# Three helices against a basic, greasy face: a designed binder for an IS110-like transposase domain

## The target and its site

The target is the N-terminal domain of an IS110-like transposase from Mesorhizobium, a member of a family of enzymes that move insertion sequences within bacterial DNA. The binder is a 77-residue, three-helix miniprotein.

The site lies mostly on target helices. One part is greasy, running through Leu210, Leu213, Met226, Val227, Leu229, Ile230, Val233 and Val234. Another is charged, with Arg132, Arg139, Lys203 and Arg209 beside the acidic Glu206. A loop adds Lys159, Leu162 and Arg163.

Structures and effects alike are computed, not measured: each reported effect rests on how a structure prediction model scores the interface.

Target sequence: MACGRDLTRCCASAAEEAGPDEDALLALIHRWTDEASRAGSSITRVCLAYEAGRDGFWLARWLRAHDIETHVIHSASVSVSREHRRAKTDRLDTELLKRTLLGWLRGERGHCSMAAIPSTQEEDARRPNREREKLVGDRTRIINRIKAILIRFGIRTYKPTLRKAEERLEALRTAEGVPLLENTRAELRRDLARLRMVQEQIKEIEQQRLRDLEAASSAKTGCHAMVRLIARVVGIGVETAS

Starting binder, the first baseline: QEFVIESMEQLRQILRIVARYEFDDEDDDEIDELVDEAVRRLRRWYRIEGDGKVVFEENEENREFVEFLREFVEKYF

In silico complex, binder last:
């Protein structure tokens, strides 16, 4: 399909002129289209592209609902010169985005890929995994904080994730054979309480994901097979409890 | 037929979720040990590609397990 100069103009710069307000962006697109028409140009296609990660898909859905053909560009899929790879920011400039979009529209698909835009339900289904990853990181940081406190007293064998960790905390002795001092114990108690909360939240997310999967009929068969597999491994589970 | 999981870490995450469901009162160290043992026992069913992907070839023995993994990954990853 042949694209006129007017398509190029409409693709090129709307986001930079409008700023972050989506209503202002839509108004700008309409203004440029009207200006081009009054200047005698024939506009056959208006197409918008922008670079975003997974936090930017709402704008594409919104623009499409307002009848603007919209594409989201994966920044990692754009061919860049060695000069551009040395930039401190990962964001692409507007001229590179314009050339990338125009090449892609002409069929030059080897230089970039456009993201598949997920539904809001598809985005929401991915949230528990993202939250769990963050909580696991939090758990690690709390464990490391506890260990860093204890190493100052020559204690290297304490495992804060075990069931009896609270009892064992109160019984700890320094390398000099004396109990931990009151402020140190209080700090460790609070760290352990935070660890317990994070552990419980991870557990809640994990259990809910499996309940959701079990509600689907085909998943029930697979889940039972997997539970039986793990139970056979652990059917020796008396051994792992020790 | 082959089924591909993006990484061993993704497989471990799935196994951990199942282990937590079955043994919900065990601590994290015990759950991680169960996952380690499950990965070892599953080794006859998968191979690891040079890019880190984990590949299961379906057979009669593992069909239910592979179907579970496929649905889980499609819905949550």
């Amino acid at each position: 399909m042949a694209c006129g100069r007017d398509l190029t103009r409409c693709c090129a710069s709307a986001a930079e002129e409008a700023g972050p307000d989506e209503d202002a962006l839509l108004a700008l697109i309409h203004r440029w289209t009207d200006e081009a028409s009054r200047a005698g140009s024939s506009i056959t296609r208006v197409c918008l592209a922008y670079e975003a990660g997974r936090d930017g898909f709402w704008l594409a859905r919104w623009l499409r609902a307002h009848d603007i053909e919209t594409h989201v560009i994966h920044s990692a899929s754009v061919s860049v010169s060695r000069e551009h790879r040395r930039a401190k920011t990962d964001r692409l400039d507007t001229e590179l985005l314009k050339r990338t979009l125009l090449g892609w529209l002409r069929g030059e698909r080897g230089h970039c890929s456009m993201a598949a835009i997920p539904s809001t339900q598809e985005e929401d289904a991915r949230r528990p995994n993202r939250e769990r990853e963050k909580l696991v990181g939090d758990r690690t940081r709390i464990i490391n904080r506890i260990k860093a406190i204890l190493i100052r007293f020559g204690i290297r064998t304490y495992k804060p994730t075990l069931r009896k960790a609270e009892e064992r905390l109160e019984a700890l002795r320094t390398a000099e054979g004396v109990p931990l001092l009151e402020n140190t114990r209080a700090e460790l108690r609070r760290d352990l309480a935070r660890l317990r909360m994070v552990q419980e939240q991870i557990k809640e997310i994990e259990q809910q994901r499996l309940r959701d999967l079990e509600a689907a009929s085909s998943a029930k068969t697979g889940c039972h097979a997997m539970v039986r597999l793990i139970a056979r491994v652990v059917g020796i589970g008396v051994e792992t409890a020790s | 037929q082959e089924f591909v999981i993006e990484s061993m870490e993704q497989l471990r995450q799935i196994l951990r979720i199942v282990a937590r469901y079955e043994f919900d009162d065990e601590d994290d160290d015990e759950i991680d040990e169960l996952v380690d043992e499950a990965v070892r026992r599953l080794r006859r069913w998968y191979r690891i590609e040079g890019d880190g992907k984990v590949v299961f070839e379906e057979n009669e023995e593992n069909r239910e397990f592979v179907e579970f993994l496929r649905e889980f990954v499609e819905k949550y990853f």

## Helix 2 and the end of helix 3

The first step makes one swap, p.Leu34Arg, in binder helix 2. Leu34 packs against the target's Val234. If p.Leu34Arg is made, the binder is predicted to bind the target worse, so the baseline stands. Arg34 has no reliably placed contacts. A likely reason is that a charged side chain gains little beside a greasy valine.

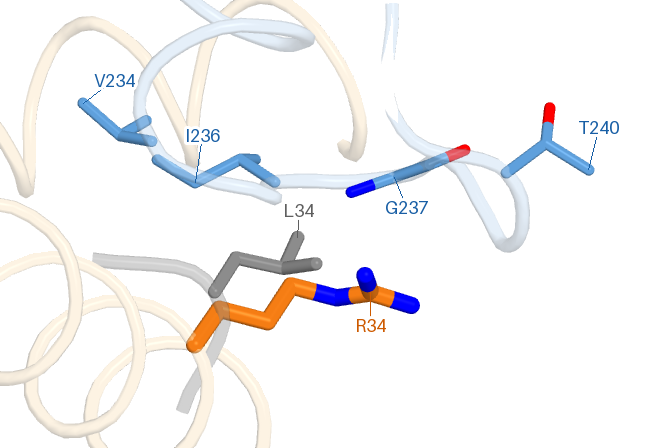
Close-up of p.Leu34Arg, with the old side chain gray, the new one orange, and the target's Val234, Ile236, Gly237 and Thr240 blue. Each close-up shows one of several predicted models, with close polar atoms joined by dashes; the text goes by what most predictions agree on, which may be fewer bonds.

The next step pairs p.Asp25Val, in the loop after helix 1, with p.Tyr76Phe, near the end of helix 3. Asp25 only grazes the target's Arg163 and Lys203. Tyr76 packs on Leu213, and its side chain hydrogen-bonds to that residue's backbone. Seemingly, the double variant's predicted affinity for the target is far higher than the baseline's, and both swaps carry forward. The binder settles into a shifted pose. Phe76 now packs on Arg132, Glu206, Arg209 and Leu210, and its backbone hydrogen-bonds to Arg209, while Val25 has no steady contact. Elsewhere, binder Gln13 gains a hydrogen bond to Arg132, and Arg16 no longer sits close to that like-charged residue. The new contacts hint that Phe76 matters more, but the two swaps are not separated.

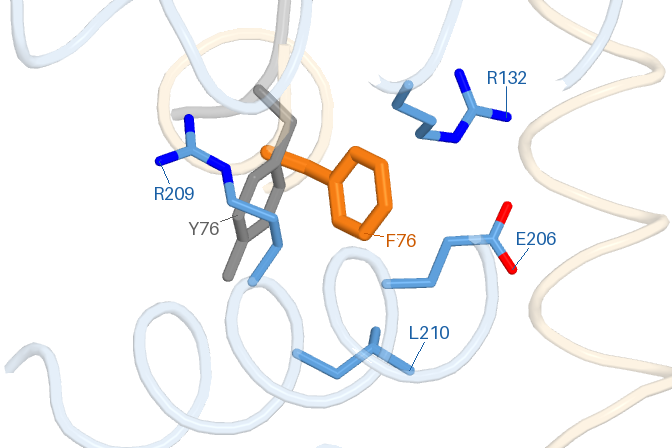
Close-up of p.Tyr76Phe, the old binder laid onto the new pose, with target residues Arg132, Glu206, Arg209 and Leu210.

The following step tries p.Glu71Ala, also in helix 3. In the new baseline Glu71 makes only light contact with the target's Leu213, Ser218, Ala219 and Thr221. Under p.Glu71Ala, predicted binding to the target is about the same, and the baseline keeps its glutamate. Ala71 retains a light touch on Leu213. Presumably the glutamate's contacts were too slight for their loss to count.

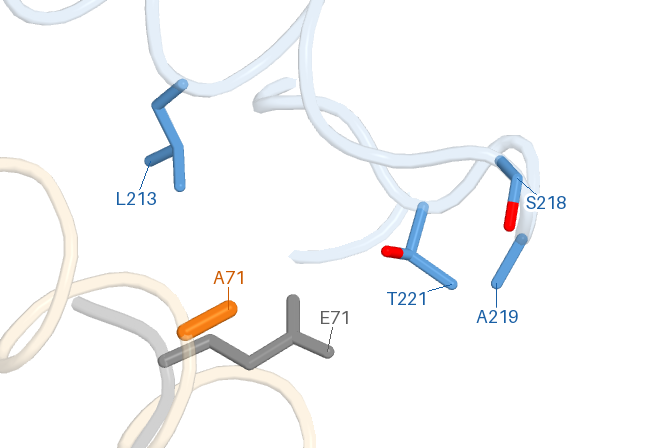
Close-up of p.Glu71Ala, with target residues Leu213, Ser218, Ala219 and Thr221.

Three swaps come together next: p.Leu34Lys in helix 2, with p.Phe72Met and p.Lys75Phe in helix 3. Leu34 now packs on the target's Ile236, and Phe72 on Leu210 and Leu213. Lys75 packs on Leu213 and Ala216, and its backbone hydrogen-bonds to Arg209. The model says this trio greatly weakens the interface with the target, and none is kept. Lys34 and Met72 are left with faint contacts, to Ile236 and Leu213 respectively. Phe75 packs well, adding Asp212, but binder Asp28 loses its salt bridge with Arg139, and Phe76 loses its packing on Arg132. Lysine's charge probably suits the greasy patch poorly, as arginine's seemed to, though the share of each swap is unknown.

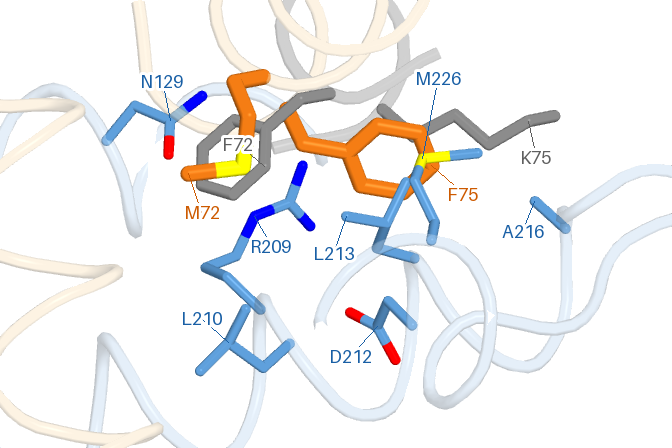
Close-up of p.Lys75Phe and p.Phe72Met, with target residues Asn129, Arg209, Leu210, Asp212, Leu213, Ala216 and Met226.

Position 75 is then changed alone, with p.Lys75Tyr. The lysine starts from the same contacts: packing on the target's Leu213 and Ala216, and a backbone hydrogen bond to Arg209. The complex formed by the target and the binder bearing p.Lys75Tyr is likely tighter than with the baseline, and the tyrosine carries forward. Tyr75 keeps every one of those contacts, so they don't explain the gain. An aromatic ring may simply suit Leu213 and Ala216 better than a charged chain does.

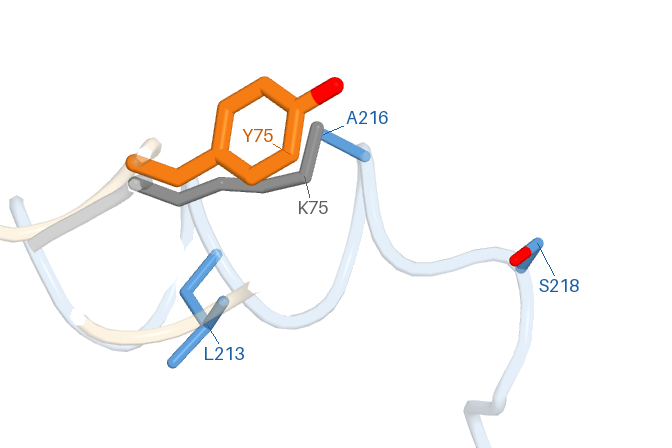
Close-up of p.Lys75Tyr, with target residues Leu213, Ala216 and Ser218.

## Around the valines and the basic loop

This step joins p.Ala38Met in helix 2 to p.Phe76Asp in helix 3. Ala38 lightly touches the target's Val233 and Val234. Phe76 packs on Arg132, Glu206, Arg209 and Leu210, with its backbone hydrogen-bonded to Arg209. Entry for the double variant, as predicted: a severely impaired binder, and neither swap is kept. Neither new side chain is placed with confidence. Aspartate gives up the aromatic bulk that covered Leu210, a plausible part of the loss, though the methionine may share the blame.

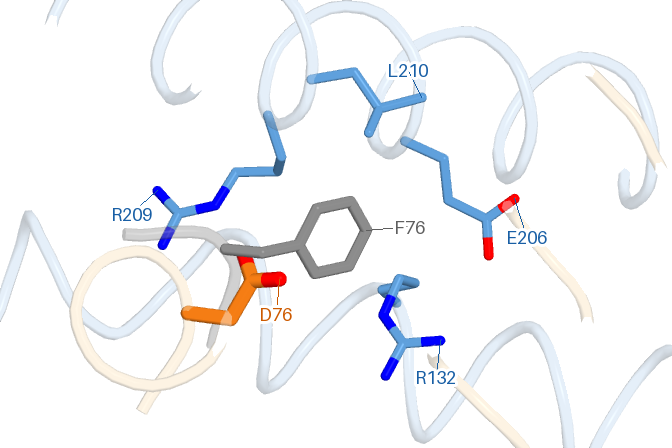
Close-up of p.Phe76Asp, laid onto the earlier design's pose, with target residues Arg132, Glu206, Arg209 and Leu210.

Next comes p.Glu37Leu, in helix 2, where Glu37 packs on the target's Val233. If p.Glu37Leu is made, the binder is expected to bind the target about equally well, and the baseline is unchanged. Leu37 finds no steady contact, and binder Phe65 loses its packing on Met226. These losses would suggest some harm, so the contacts leave the even result unexplained.

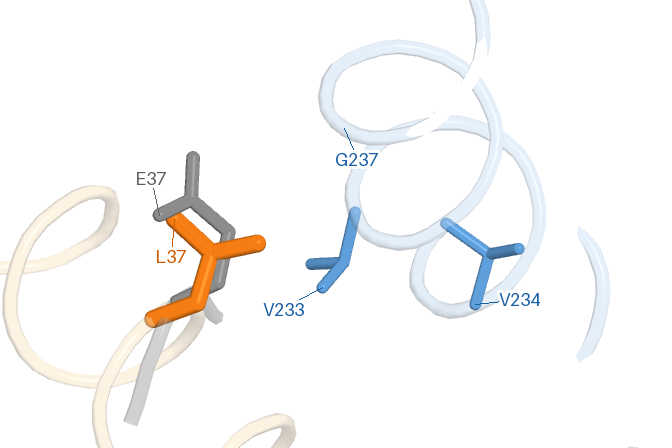
Close-up of p.Glu37Leu, with target residues Val233, Val234 and Gly237.

The swap p.Phe65Trp follows, in helix 3. Phe65 packs on the target's Met226 and Leu229. Seemingly, the p.Phe65Trp variant's predicted affinity for the target is about the same as the baseline's, and phenylalanine stays. Trp65 shows no steady contact, yet nothing else in the interface accounts for the lack of a penalty.

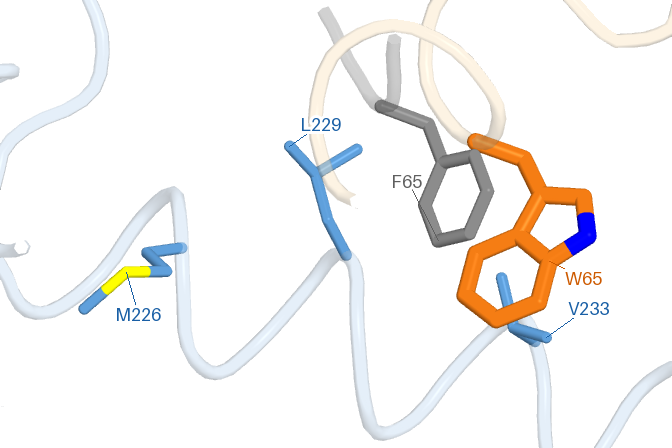
Close-up of p.Phe65Trp, with target residues Met226, Leu229 and Val233.

At the start of helix 2, p.Asp29Ser replaces a residue that forms a salt bridge with the target's Lys159. Under p.Asp29Ser, predicted binding to the target is worse, and aspartate stays. Ser29 merely grazes Lys159. Binder Asp27 also stops packing on that lysine, although Ala38 and Phe68 gain packing on Val234 and Ile230. The simplest inference is that uncharged serine cannot replace the salt bridge.

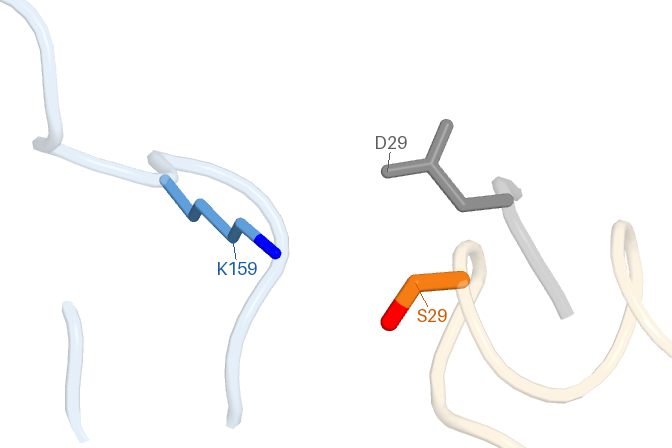
Close-up of p.Asp29Ser, with target residue Lys159.

## Across helices 1 and 3

Three swaps now arrive together: p.Gln13Glu in helix 1, with p.Phe68Tyr and p.Glu71Met in helix 3. Gln13 hydrogen-bonds to the target's Arg132, Phe68 packs on Met226, and Glu71 packs on and hydrogen-bonds to Ser217. The model says this trio strengthens the interface with the target, and all three carry forward. Glu13 forms a salt bridge with Arg132, despite sitting near the like-charged Glu206. Tyr68 packs on Leu213, Ala219, Gly222, Cys223 and Met226, and Met71 packs on Ala219. Better charge pairing and wider packing are both plausible reasons, but the swaps are never tested apart.

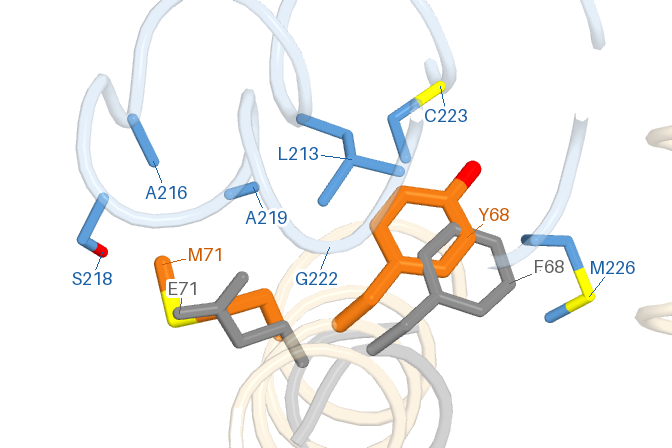
Close-up of p.Phe68Tyr and p.Glu71Met, with target residues Leu213, Ala216, Ser218, Ala219, Gly222, Cys223 and Met226.

The next step combines p.Glu37Arg in helix 2 with p.Met71Leu in helix 3. Glu37 packs on the target's Val233, and Met71 on Ala219. The complex formed by the target and the binder bearing both swaps is likely little different from the baseline's, which remains in place. Arg37 still packs on Val233, and Leu71 reaches both Ala216 and Ala219. Exchanging one greasy side chain for another at 71 plausibly changes little.

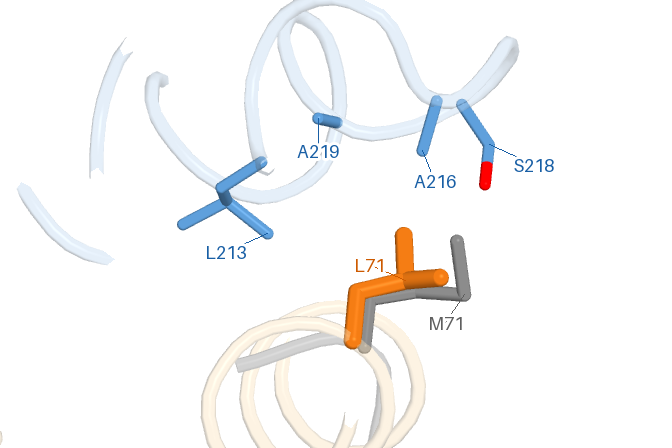
Close-up of p.Met71Leu, with target residues Leu213, Ala216, Ser218 and Ala219.

Another trio covers p.Phe23Tyr at the end of helix 1, p.Glu26Arg in the loop and p.Arg41Glu in helix 2. Phe23 packs on the target's Val227, Ile230 and Ala231. Glu26 packs on Leu162 and Arg163, with a salt bridge to Arg163 and a hydrogen bond to its backbone. Arg41 packs on Leu229 and Val233, close to the like-charged Arg232. Entry for the triple variant, as predicted: a severely impaired binder, with no swap kept. Tyr23 gains side-chain hydrogen bonds to the backbones of Val227 and Ala231, but Arg26 and Glu41 barely meet the target. Binder Asp24 and Asp27 also lose salt bridges, with Arg163 and Lys159. Setting arginine against Arg163 is a likely contributor, though not an isolated one.

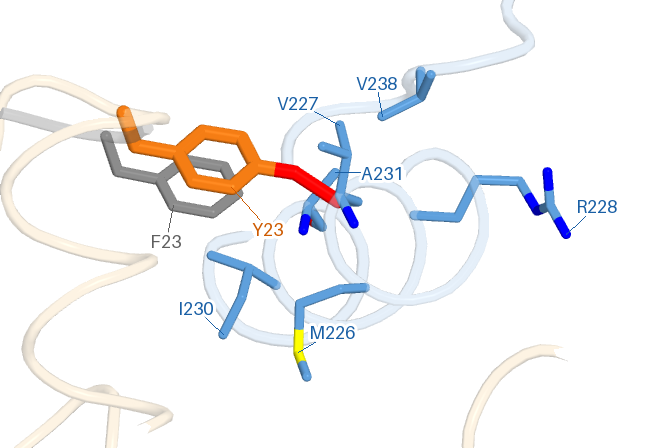
Close-up of p.Phe23Tyr, with target residues Met226, Val227, Arg228, Ile230, Ala231 and Val238.

The step after this groups p.Tyr21Asn in helix 1, p.Glu37Asp in helix 2 and p.Glu64Met in helix 3. Tyr21 packs on the target's Lys203, Glu206, Gln207 and Leu210 and hydrogen-bonds to Glu206. Glu37 packs on Val233, and Glu64 on Thr221. If all three are made, the binder is predicted to bind the target about equally well, and the baseline holds. Asn21 keeps the hydrogen bond and the packing on Leu210, while Asp37 and Met64 keep their partners' contacts. That retained bond may help explain the even result.

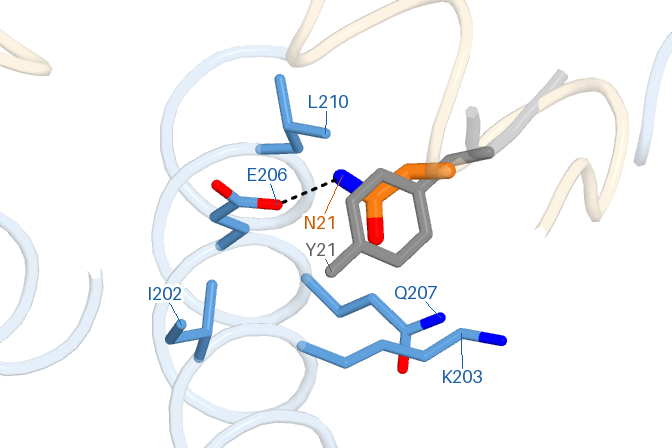
Close-up of p.Tyr21Asn, with target residues Ile202, Lys203, Glu206, Gln207 and Leu210.

A further trio is p.Ile17Gln in helix 1, p.Ala38Leu in helix 2 and p.Phe77Thr at the C-terminal end. Ile17 packs on the target's Leu210, Ala38 lightly touches Leu229, Ile230 and Val233, and Phe77 packs on Asn129. Seemingly, the triple variant's predicted affinity for the target is far lower than the baseline's, and nothing carries forward. None of the new side chains is placed with confidence. Polar glutamine probably suits Leu210 less than isoleucine does, but the loss cannot be divided among the three.

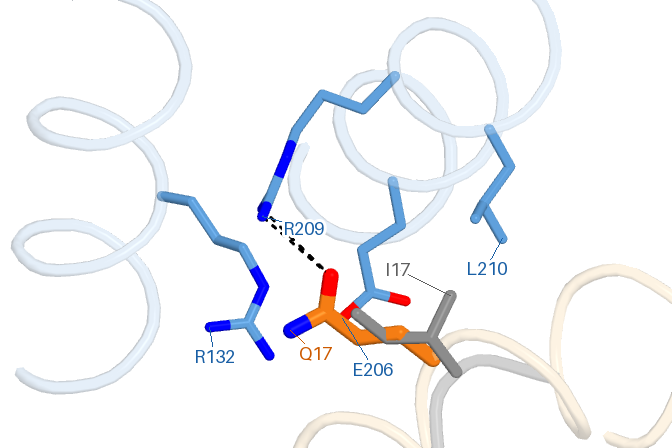
Close-up of p.Ile17Gln, with target residues Arg132, Glu206, Arg209 and Leu210.

This step pairs p.Glu22Leu in helix 1 with p.Phe77Ser at the C-terminal end. Glu22 packs on the target's Val227, and Phe77 on Asn129. Under these two swaps, predicted binding to the target is far worse, and the baseline is retained. Leu22 packs on both Cys223 and Val227, but Ser77 only brushes Asn129 and Arg209. Binder Leu15 and Leu34 also lose packing, on Met226 and on the valines at 233 and 234. The small serine's loss of aromatic bulk may contribute, but the pair is not separated.

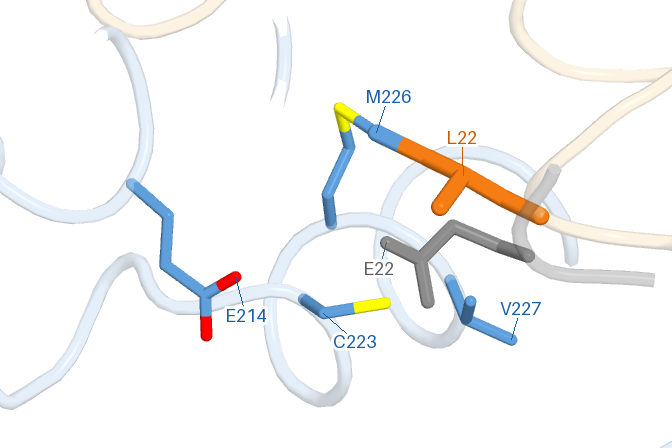
Close-up of p.Glu22Leu, with target residues Glu214, Cys223, Met226 and Val227.

## The final design

The best design is the baseline that carries p.Gln13Glu, p.Asp25Val, p.Phe68Tyr, p.Glu71Met, p.Lys75Tyr and p.Tyr76Phe. It is predicted to bind far better than the starting binder.

Final binder sequence: QEFVIESMEQLREILRIVARYEFDVEDDDEIDELVDEAVRRLRRWYRIEGDGKVVFEENEENREFVEYLRMFVEYFF

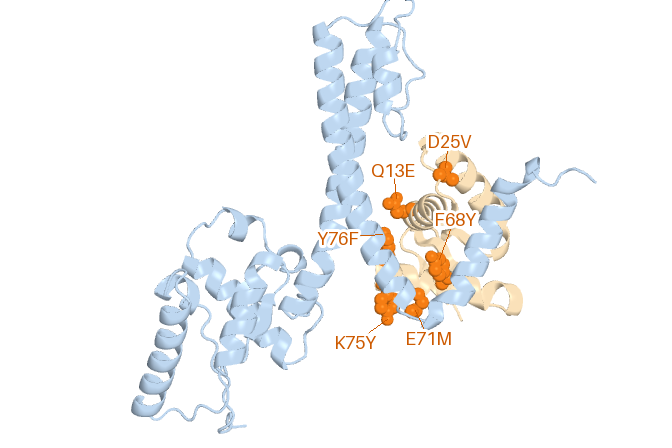
The whole final complex, with the target pale blue, the binder pale orange, and side chains that differ from the start as orange spheres.

## What this target wants from a binder

The predictions favor a greasy, partly aromatic end to helix 3. Tyrosine at 75 has the clearest support, having been tested alone against lysine. Phenylalanine at 76, spanning Arg132 to Leu210, appears in every strong design, though its swaps always came with others. Phenylalanine at 77 looks worth keeping, since both steps that replaced it with a small polar residue fell sharply, again in company.

In helix 2, position 34 favors leucine beside the valines: arginine alone is predicted to be worse, and lysine did badly within a trio. Position 29 favors aspartate, whose negative charge pairs with Lys159. Glutamate at 26, facing Arg163, and at 13, facing Arg132, fits the same logic, with less certain evidence.

Some positions look forgiving. Position 37 accepts several kinds of side chain, 65 accepts tryptophan, and 71 tolerates alanine in place of glutamate, or leucine in place of methionine.

The things to avoid are positive charge against the valines or the basic loop, and loss of the acidic partner at 29. Trading away greasy contacts at 17, 76 or 77 for polar side chains also looks risky, though those swaps were never tested alone.